# Mutating an antibody Fv against a Bacillus RNase A-like domain-containing protein

Target sequence: MDRHIGKTNEELLQRLQKNKKIRASSSFTDRPTAEKVANETLTKYKKEIEEWLNSDIDDTLPLPYRGTEVIGRGVRRGSNEVKDMTNARIVLRKNEDGSFILTGYPTR

Starting antibody Fv: VH: QVQLKESGPGLVAPSQSLSITCTVSGFTLKKNDINWVRQPPEKGLEWLGMISKKGSTEYNSALKSRLSITKDNSKSQVFLKMNSLQTDDTARYYCAMELLGRGIKYWGQGTLVTVSA VL: NIMMTQSPSSLAVSAGEKVTMSCKSSQSLYHSDRGYSYLAWYQQKPGQSPKLLIYWGQAQASGVPDRFTGSGSGTDFTLTINSVQTEDLAVYYCHQTYSLSTFGGGTKLEIK

In silico complex, binder last:
Amino acid sequence: MDRHIGKTNEELLQRLQKNKKIRASSSFTDRPTAEKVANETLTKYKKEIEEWLNSDIDDTLPLPYRGTEVIGRGVRRGSNEVKDMTNARIVLRKNEDGSFILTGYPTR
Amino acid sequence: QVQLKESGPGLVAPSQSLSITCTVSGFTLKKNDINWVRQPPEKGLEWLGMISKKGSTEYNSALKSRLSITKDNSKSQVFLKMNSLQTDDTARYYCAMELLGRGIKYWGQGTLVTVSA
Amino acid sequence: NIMMTQSPSSLAVSAGEKVTMSCKSSQSLYHSDRGYSYLAWYQQKPGQSPKLLIYWGQAQASGVPDRFTGSGSGTDFTLTINSVQTEDLAVYYCHQTYSLSTFGGGTKLEIK
């Protein structure tokens, strides 16, 4: 059972870590890096998340993370070359108690 | 399921006024902003104006003197009125909903308005 | 008023090729407090309403294929289609909402 609005960013991160297997083409360098990316993303878009939570549309909110340092690695569809990645996507989903991190992964 | 549907007159004579009704479902006008956009045949998109969830309006500065946007939250309807139509106002007129500053995700299918003598 | 200029006005490519198209604004669209630009990209296929692809200059909308990416900030923005598919035949529009709202003139993409 997920426990949500009023939870710390760290608790949302724990769920993200547990669900790393739902991503197909990229992974974060390690667990601390994934937690940092998620915390920074949730902090940056706090106002947009609150507006989305108060809305009566859309079950999910995709949020971009844009960084300057390597945070993971990924492989594009149709390529064998694994590349360092500095960007990510964090996707939130609404539930009855607020929201939770549905998925997160590095992106190009 | 979010839906928007425009209903308009089809054919209008020059110098007359246009009235189009946008009927929405799957969301409330009290919580969402509605935009009006038109597209002349074979041409690009032109923003006309918007009405906010709180009822404030903004208009395309070039068209502002001819436009009025109002709504009725209880009927789930938004109204576009445009005065002094000319033939170059011939276009498909859309109502559309912006996702809280994240672009316009939900569009009606649009209604064609032809201005011809 | 903020003017939006798209280039090229049209282009044709073979399926599988990489495509880039440009959108330039007459003023910065970057909001320093929010940390993103008020720029969106839309795809309009023949006979259809526009479909949102990218918001905030670079954020991919839900349900949009990964081959569509947005980049740039401020006044210069690029839409990239990494490996064009035949169903990508459309006109692509950029759209600013920093001050009022303005669409670019569009870029028509054809598949050879």

The target was an RNase A-like domain-containing protein from Bacillus, possibly a single domain of it. Binder residues are marked HC (heavy chain) or LC (light chain), and unmarked residues belong to the target. Numbering is sequential along each chain.

The site comprised a helix bearing Tyr45, Glu48 and Glu51, an acidic loop around Asp56 and Ile57, and a strand running from Leu61 to Arg66. Initially, the HC mainly covered the loop, while the LC spanned the helix and strand. All structures and binding effects described here were predicted by computation, and none was measured.

## Round 1

HC leucine 99 was mutated to valine and HC tyrosine 106 to phenylalanine, both in CDR-H3. The leucine had rested against Ile57 and Asp58, and the tyrosine had hydrogen-bonded to Asp58. In predicted binding, the pair was neither a gain nor a loss, so the starting design remained the template, the best design so far.

HC Val99 made no steady contact, and HC Phe106, lacking the hydroxyl, packed against Ile57 instead. New nonpolar contacts may have offset the losses.

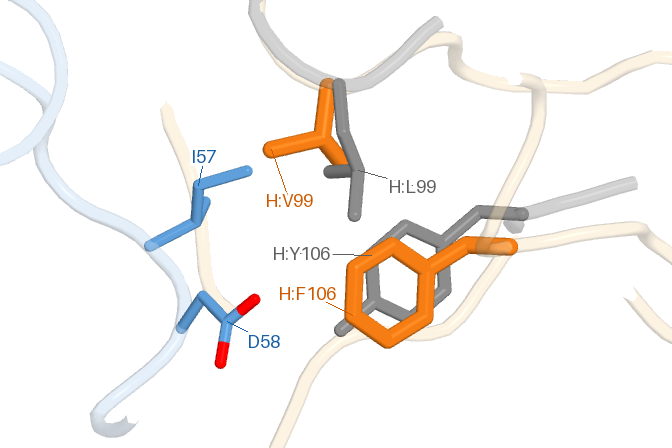
HC leucine 99 to valine and HC tyrosine 106 to phenylalanine beside Ile57 and Asp58, with old side chains gray, new ones orange and target residues blue. These views use one predicted model apiece and draw its polar contacts as dashes; the text goes by what most predictions agree on, which may be fewer bonds.

## Round 2

HC lysine 30, a CDR-H1 residue without lasting target contact, was mutated to threonine. The binder was predicted to bind as before, and the template was kept. Threonine also stayed clear of the target, which probably explains the tolerance.

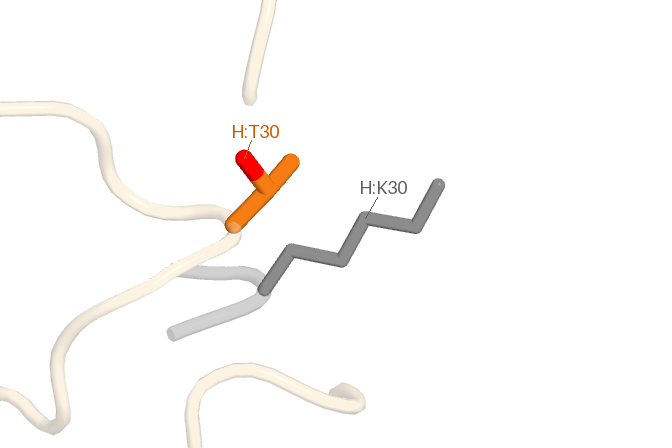
HC lysine 30 to threonine, with no target residue near enough to draw.

## Round 3

HC glycine 26 to leucine was paired with HC tyrosine 106 to phenylalanine. The CDR-H1 glycine had grazed Asp56 and Ile57, and the tyrosine had bonded to Asp58. Predicted binding weakened, and both mutations were dropped.

HC Leu26 found no stable partner, HC Phe106 again met Ile57, and LC Arg34 lost its packing against Glu48. Since phenylalanine was tolerated in round 1, leucine was the likelier cause, perhaps because the loop needed glycine's flexibility.

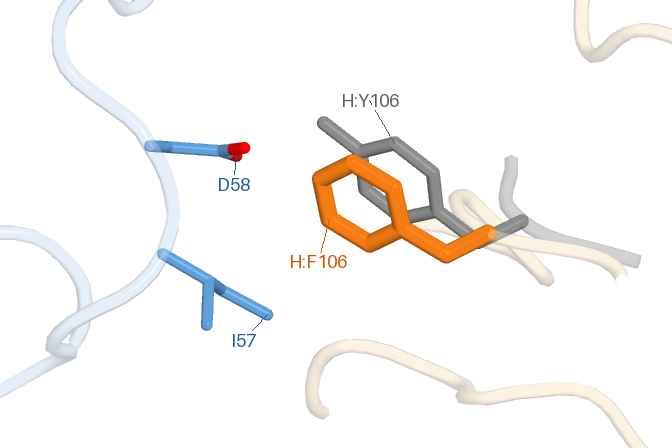
HC tyrosine 106 to phenylalanine beside Ile57 and Asp58.

## Round 4

HC threonine 28 in CDR-H1, hydrogen-bonded to Asp56 through both backbone and side chain, was mutated to serine. As modeled, this appeared to leave binding unaffected, and the template stood.

Only the backbone bond remained, suggesting that the side-chain bond added little. Elsewhere, LC Arg67 came near the like-charged Arg23.

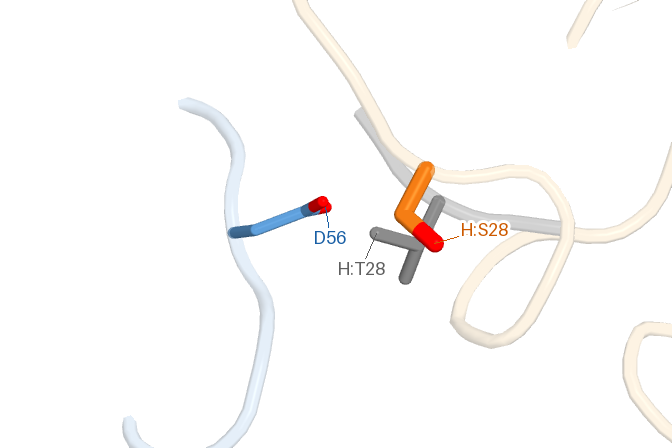
HC threonine 28 to serine beside Asp56.

## Round 5

In CDR-L1, LC glycine 35 was mutated to alanine and LC tyrosine 36 to histidine. The glycine had brushed Lys44, while the tyrosine had lain against Tyr45 and Glu48, hydrogen-bonding to the latter. For predicted binding, this was a step backward, and it was discarded.

LC Ala35 packed against Lys44. LC His36 retained Glu48 but lost Tyr45, and LC Arg34 stopped packing against Glu48. Reduced coverage of the helix may have been responsible, though neither mutation was tested alone.

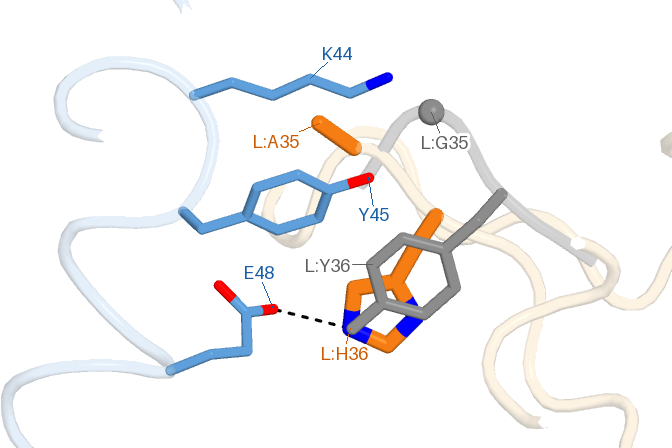
LC tyrosine 36 to histidine and LC glycine 35 to alanine beside Lys44, Tyr45 and Glu48.

## Round 6

HC lysine 31 to arginine was combined with LC glycine 35 to glutamate. The CDR-H1 lysine had leaned on Asp56, and the glycine had just reached Lys44. The resulting binder was expected to bind less readily and was set aside.

HC Arg31 bonded to the Asn54 backbone and contacted Ser55 and Asp56, while LC Glu35 formed no salt bridge with Lys44. These contacts did not explain the decline, although a negative charge near the helix's glutamates may have been unfavorable.

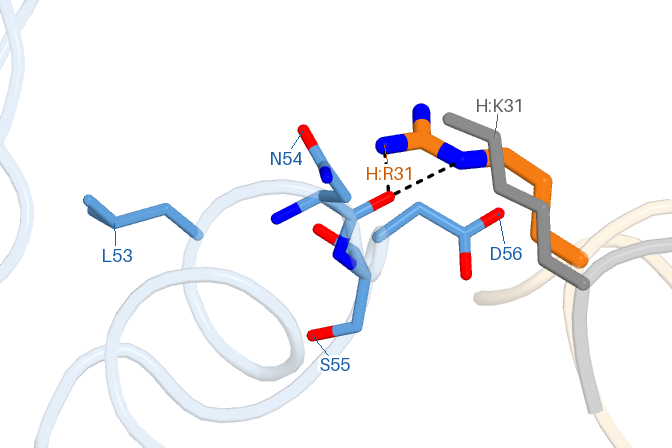
HC lysine 31 to arginine beside Leu53, Asn54, Ser55 and Asp56.

## Round 7

LC glutamine 58 in CDR-L2, which touched and hydrogen-bonded to Arg66, was mutated to glutamate. Computed binding was unchanged, as was the template. LC Glu58 formed a salt bridge with Arg66, but the cost of stripping water from the charges may have canceled the attraction.

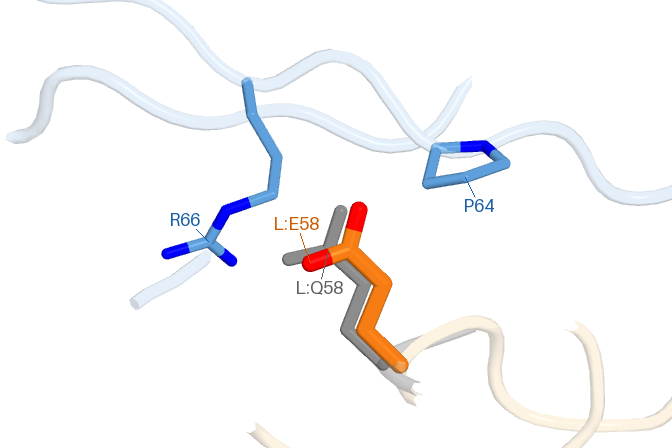
LC glutamine 58 to glutamate beside Pro64 and Arg66.

## Round 8

LC tyrosine 55, a framework residue hydrogen-bonded to the Pro62 backbone, was mutated to leucine. The modeled mutation appeared to have little effect on binding and was not adopted.

Leucine lost contact with the target, and CDR-H3 changed partners. HC Arg102 left Leu61, HC Lys105 switched its salt bridge from Asp58 to Asp59, and HC Leu100 gained Trp52. This redistribution may have compensated for the missing bond.

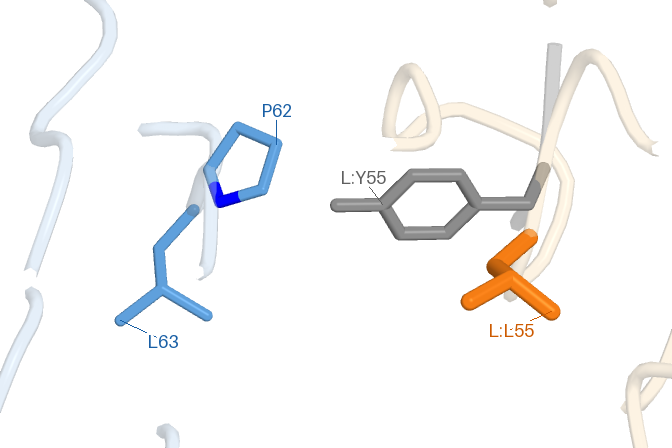
LC tyrosine 55 to leucine beside Pro62 and Leu63.

## Round 9

LC serine 62 in CDR-L2, in marginal contact with Thr60 and Pro62, was mutated to threonine. Predicted binding neither gained nor lost, and the template was retained. The contact stayed marginal, so the added methyl group apparently found little to pack against.

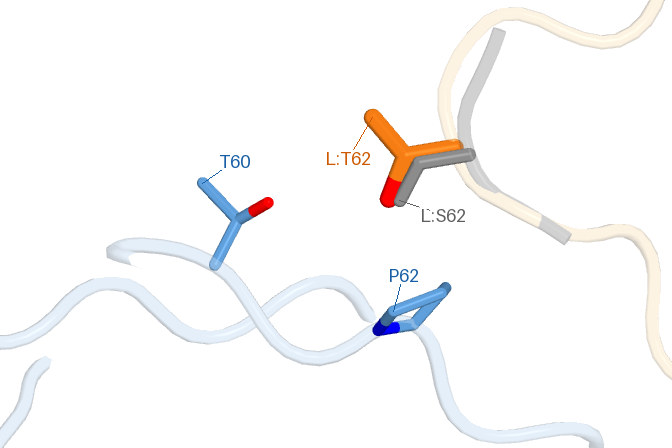
LC serine 62 to threonine beside Thr60 and Pro62.

## Round 10

LC glutamine 58, the hydrogen-bonding partner of Arg66, was mutated to isoleucine. The binder was now predicted to bind more readily and became the template.

LC Ile58 packed against both Pro64 and Arg66, and its backbone hydrogen-bonded to Arg66. Given the neutral result with glutamate, this patch seemed to reward nonpolar coverage of the proline ring and arginine stem more than charge pairing.

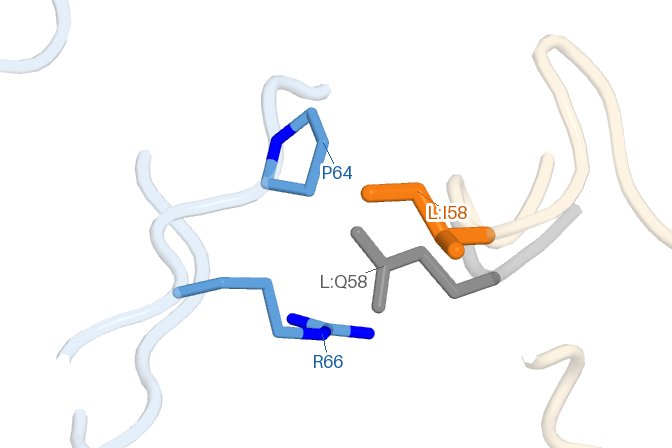
LC glutamine 58 to isoleucine beside Pro64 and Arg66.

## Round 11

LC alanine 59, which sat against Pro64 from CDR-L2, was mutated to tryptophan. Computed binding weakened relative to the new template, so alanine stayed.

The indole reached Pro64 and Arg66, but LC Trp56 lost Leu63, and LC Ile58 lost both Pro64 and its backbone bond. The large ring probably crowded its neighbors off the strand.

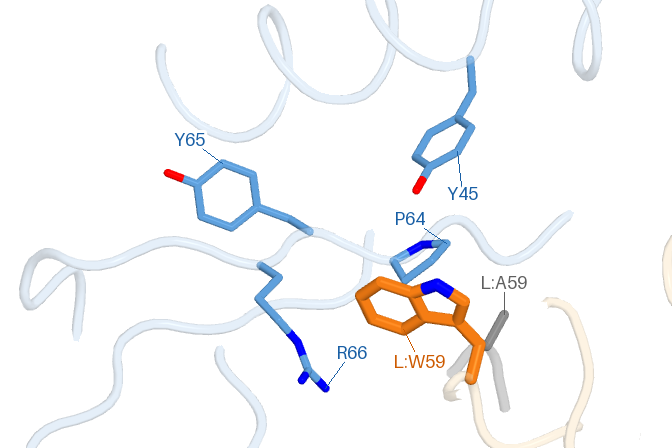
LC alanine 59 to tryptophan beside Tyr45, Pro64, Tyr65 and Arg66.

## Round 12

HC threonine 28, still making two hydrogen bonds to Asp56, was mutated to serine on the current template. Modeled binding appeared unaffected, and threonine was kept. As in round 4, the backbone bond survived and seemed sufficient.

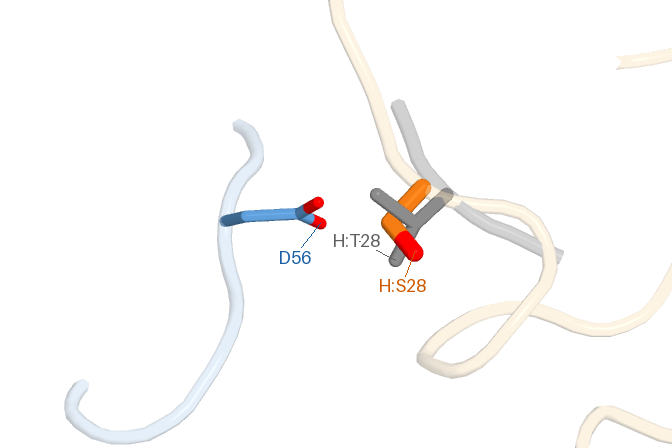
HC threonine 28 to serine next to Asp56.

## Round 13

LC tyrosine 36 to isoleucine accompanied LC serine 62 to glutamine. The tyrosine had engaged Tyr45 and Glu48, and the serine had skimmed Thr60, Pro62 and Arg89. In predicted binding, the pair was level with the template and was not carried forward.

LC Ile36 kept both packing contacts without the Glu48 hydrogen bond, while LC Gln62 bonded to Thr60. Either packing mattered most at LC position 36, or the new bond made up for the lost one.

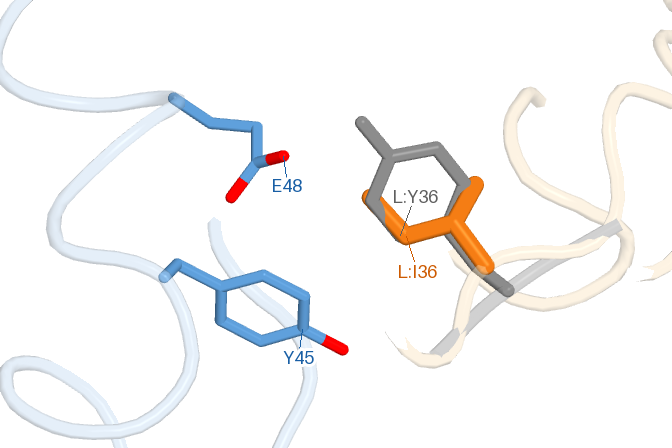
LC tyrosine 36 to isoleucine beside Tyr45 and Glu48.

## Round 14

HC asparagine 32 in CDR-H1 was mutated to tyrosine and HC serine 52 in CDR-H2 to aspartate. The asparagine had hydrogen-bonded to Asp56, whereas the serine had no regular target partner. The binder was expected to bind as before, leaving the template in place.

HC Tyr32 bonded to the Asp56 side chain and backbone and lay against Asp56 and Ile57, while HC Asp52 remained unengaged. HC Lys31 lost its packing against Asp56, possibly offsetting the additions.

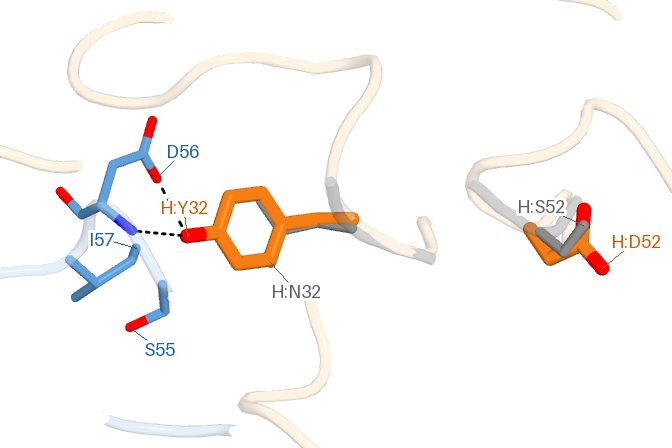
HC asparagine 32 to tyrosine and HC serine 52 to aspartate, with Ser55, Asp56 and Ile57.

## Round 15

HC arginine 102 to leucine was paired with LC tyrosine 36 to asparagine. The CDR-H3 arginine had rested on Leu61, and the tyrosine on Tyr45 and Glu48. Predicted binding weakened greatly, and the pair was rejected.

HC Leu102 scarcely reached Leu61, LC Asn36 kept only a hydrogen bond to Glu48, and LC Ile58 lost its backbone bond. The shorter side chains probably gave up too much packing, though their separate effects were unresolved.

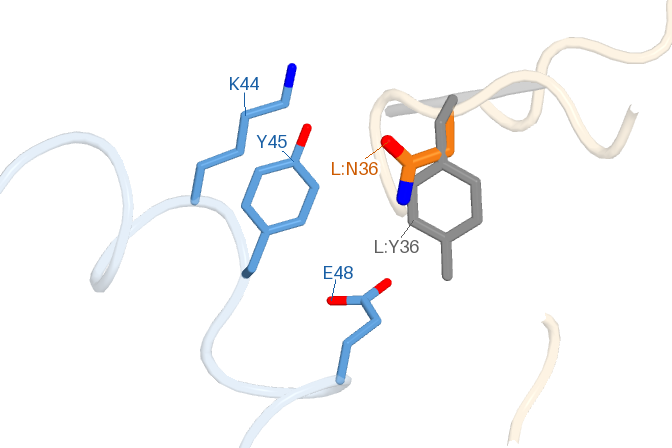
LC tyrosine 36 to asparagine beside Lys44, Tyr45 and Glu48.

## Round 16

HC glycine 101 in CDR-H3 was mutated to asparagine and LC serine 101 in CDR-L3 to glycine. Neither had consistently touched the target. As modeled, the pair appeared to enhance binding, and both mutations entered the template.

The new residues made no steady target contact either, so direct contacts did not explain the gain. An effect on loop conformation was possible, but neither mutation could be credited alone.

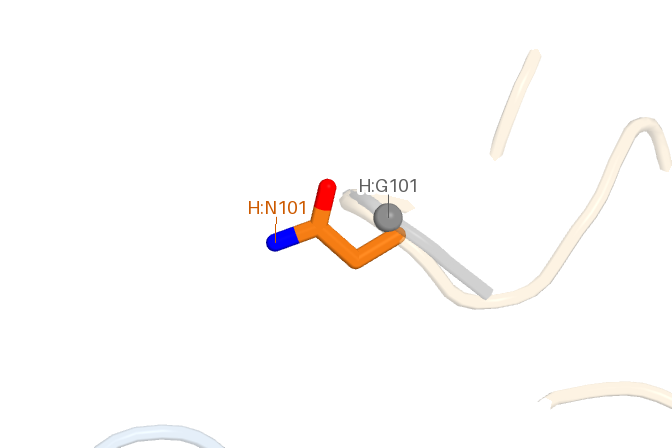
HC glycine 101 to asparagine, with no target residue near enough to draw.

## Round 17

LC alanine 59, still against Pro64, was mutated to tryptophan on the updated template. In predicted binding, this was a large step backward, and it was discarded.

Tryptophan again contacted Pro64 and Arg66, but the binder shifted on the target. Despite some new HC packing, HC Arg102 left Leu61, and the bonds from HC Lys31 to Asn54 and LC Tyr55 to Pro62 disappeared. The position again seemed too tight for an indole.

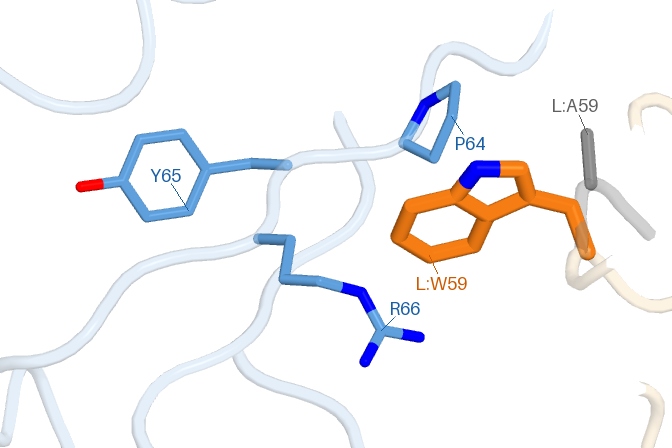
LC alanine 59 to tryptophan beside Pro64, Tyr65 and Arg66.

## Final design

The best design came from round 16 and carried LC glutamine 58 to isoleucine, HC glycine 101 to asparagine and LC serine 101 to glycine. It was predicted to bind far better than the starting design, and its interface was modeled with confidence.

Final sequence: VH: QVQLKESGPGLVAPSQSLSITCTVSGFTLKKNDINWVRQPPEKGLEWLGMISKKGSTEYNSALKSRLSITKDNSKSQVFLKMNSLQTDDTARYYCAMELLNRGIKYWGQGTLVTVSA VL: NIMMTQSPSSLAVSAGEKVTMSCKSSQSLYHSDRGYSYLAWYQQKPGQSPKLLIYWGIAQASGVPDRFTGSGSGTDFTLTINSVQTEDLAVYYCHQTYSLGTFGGGTKLEIK

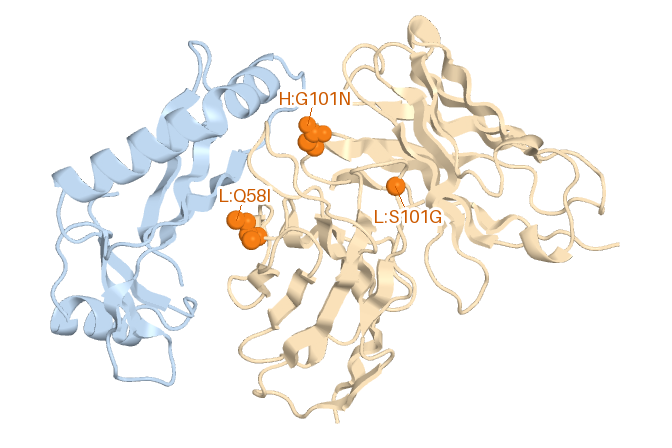
The whole final complex, with the target pale blue, the binder pale orange and side chains that differ from the start as orange spheres.

## What the predictions favored

Along the strand, the predictions favored closely fitted nonpolar side chains: LC Trp56 spanning Tyr45, Leu63 and Pro64, isoleucine at LC position 58, and a small residue at LC position 59. At the helix, they favored a large hydrophobic side chain at LC position 36 that reached Tyr45, with LC Arg34 pairing with Glu48 and Glu51.

The target loop was held by hydrogen bonds to Asp56 from HC Asn32 and the HC Thr28 backbone, and by HC Phe27 and HC Met97 against Ile57. The long HC Arg102 side chain reached Leu61. Outside direct contact, HC Asn101 and LC Gly101 were favored as a pair.

The clearest thing to avoid was tryptophan's bulk at LC position 59. Paired mutations argued less firmly against replacing HC Gly26 or LC Gly35, shortening HC Arg102, or placing a smaller polar residue at LC position 36. Extra side-chain hydrogen bonds or salt bridges were not enough to improve predicted binding.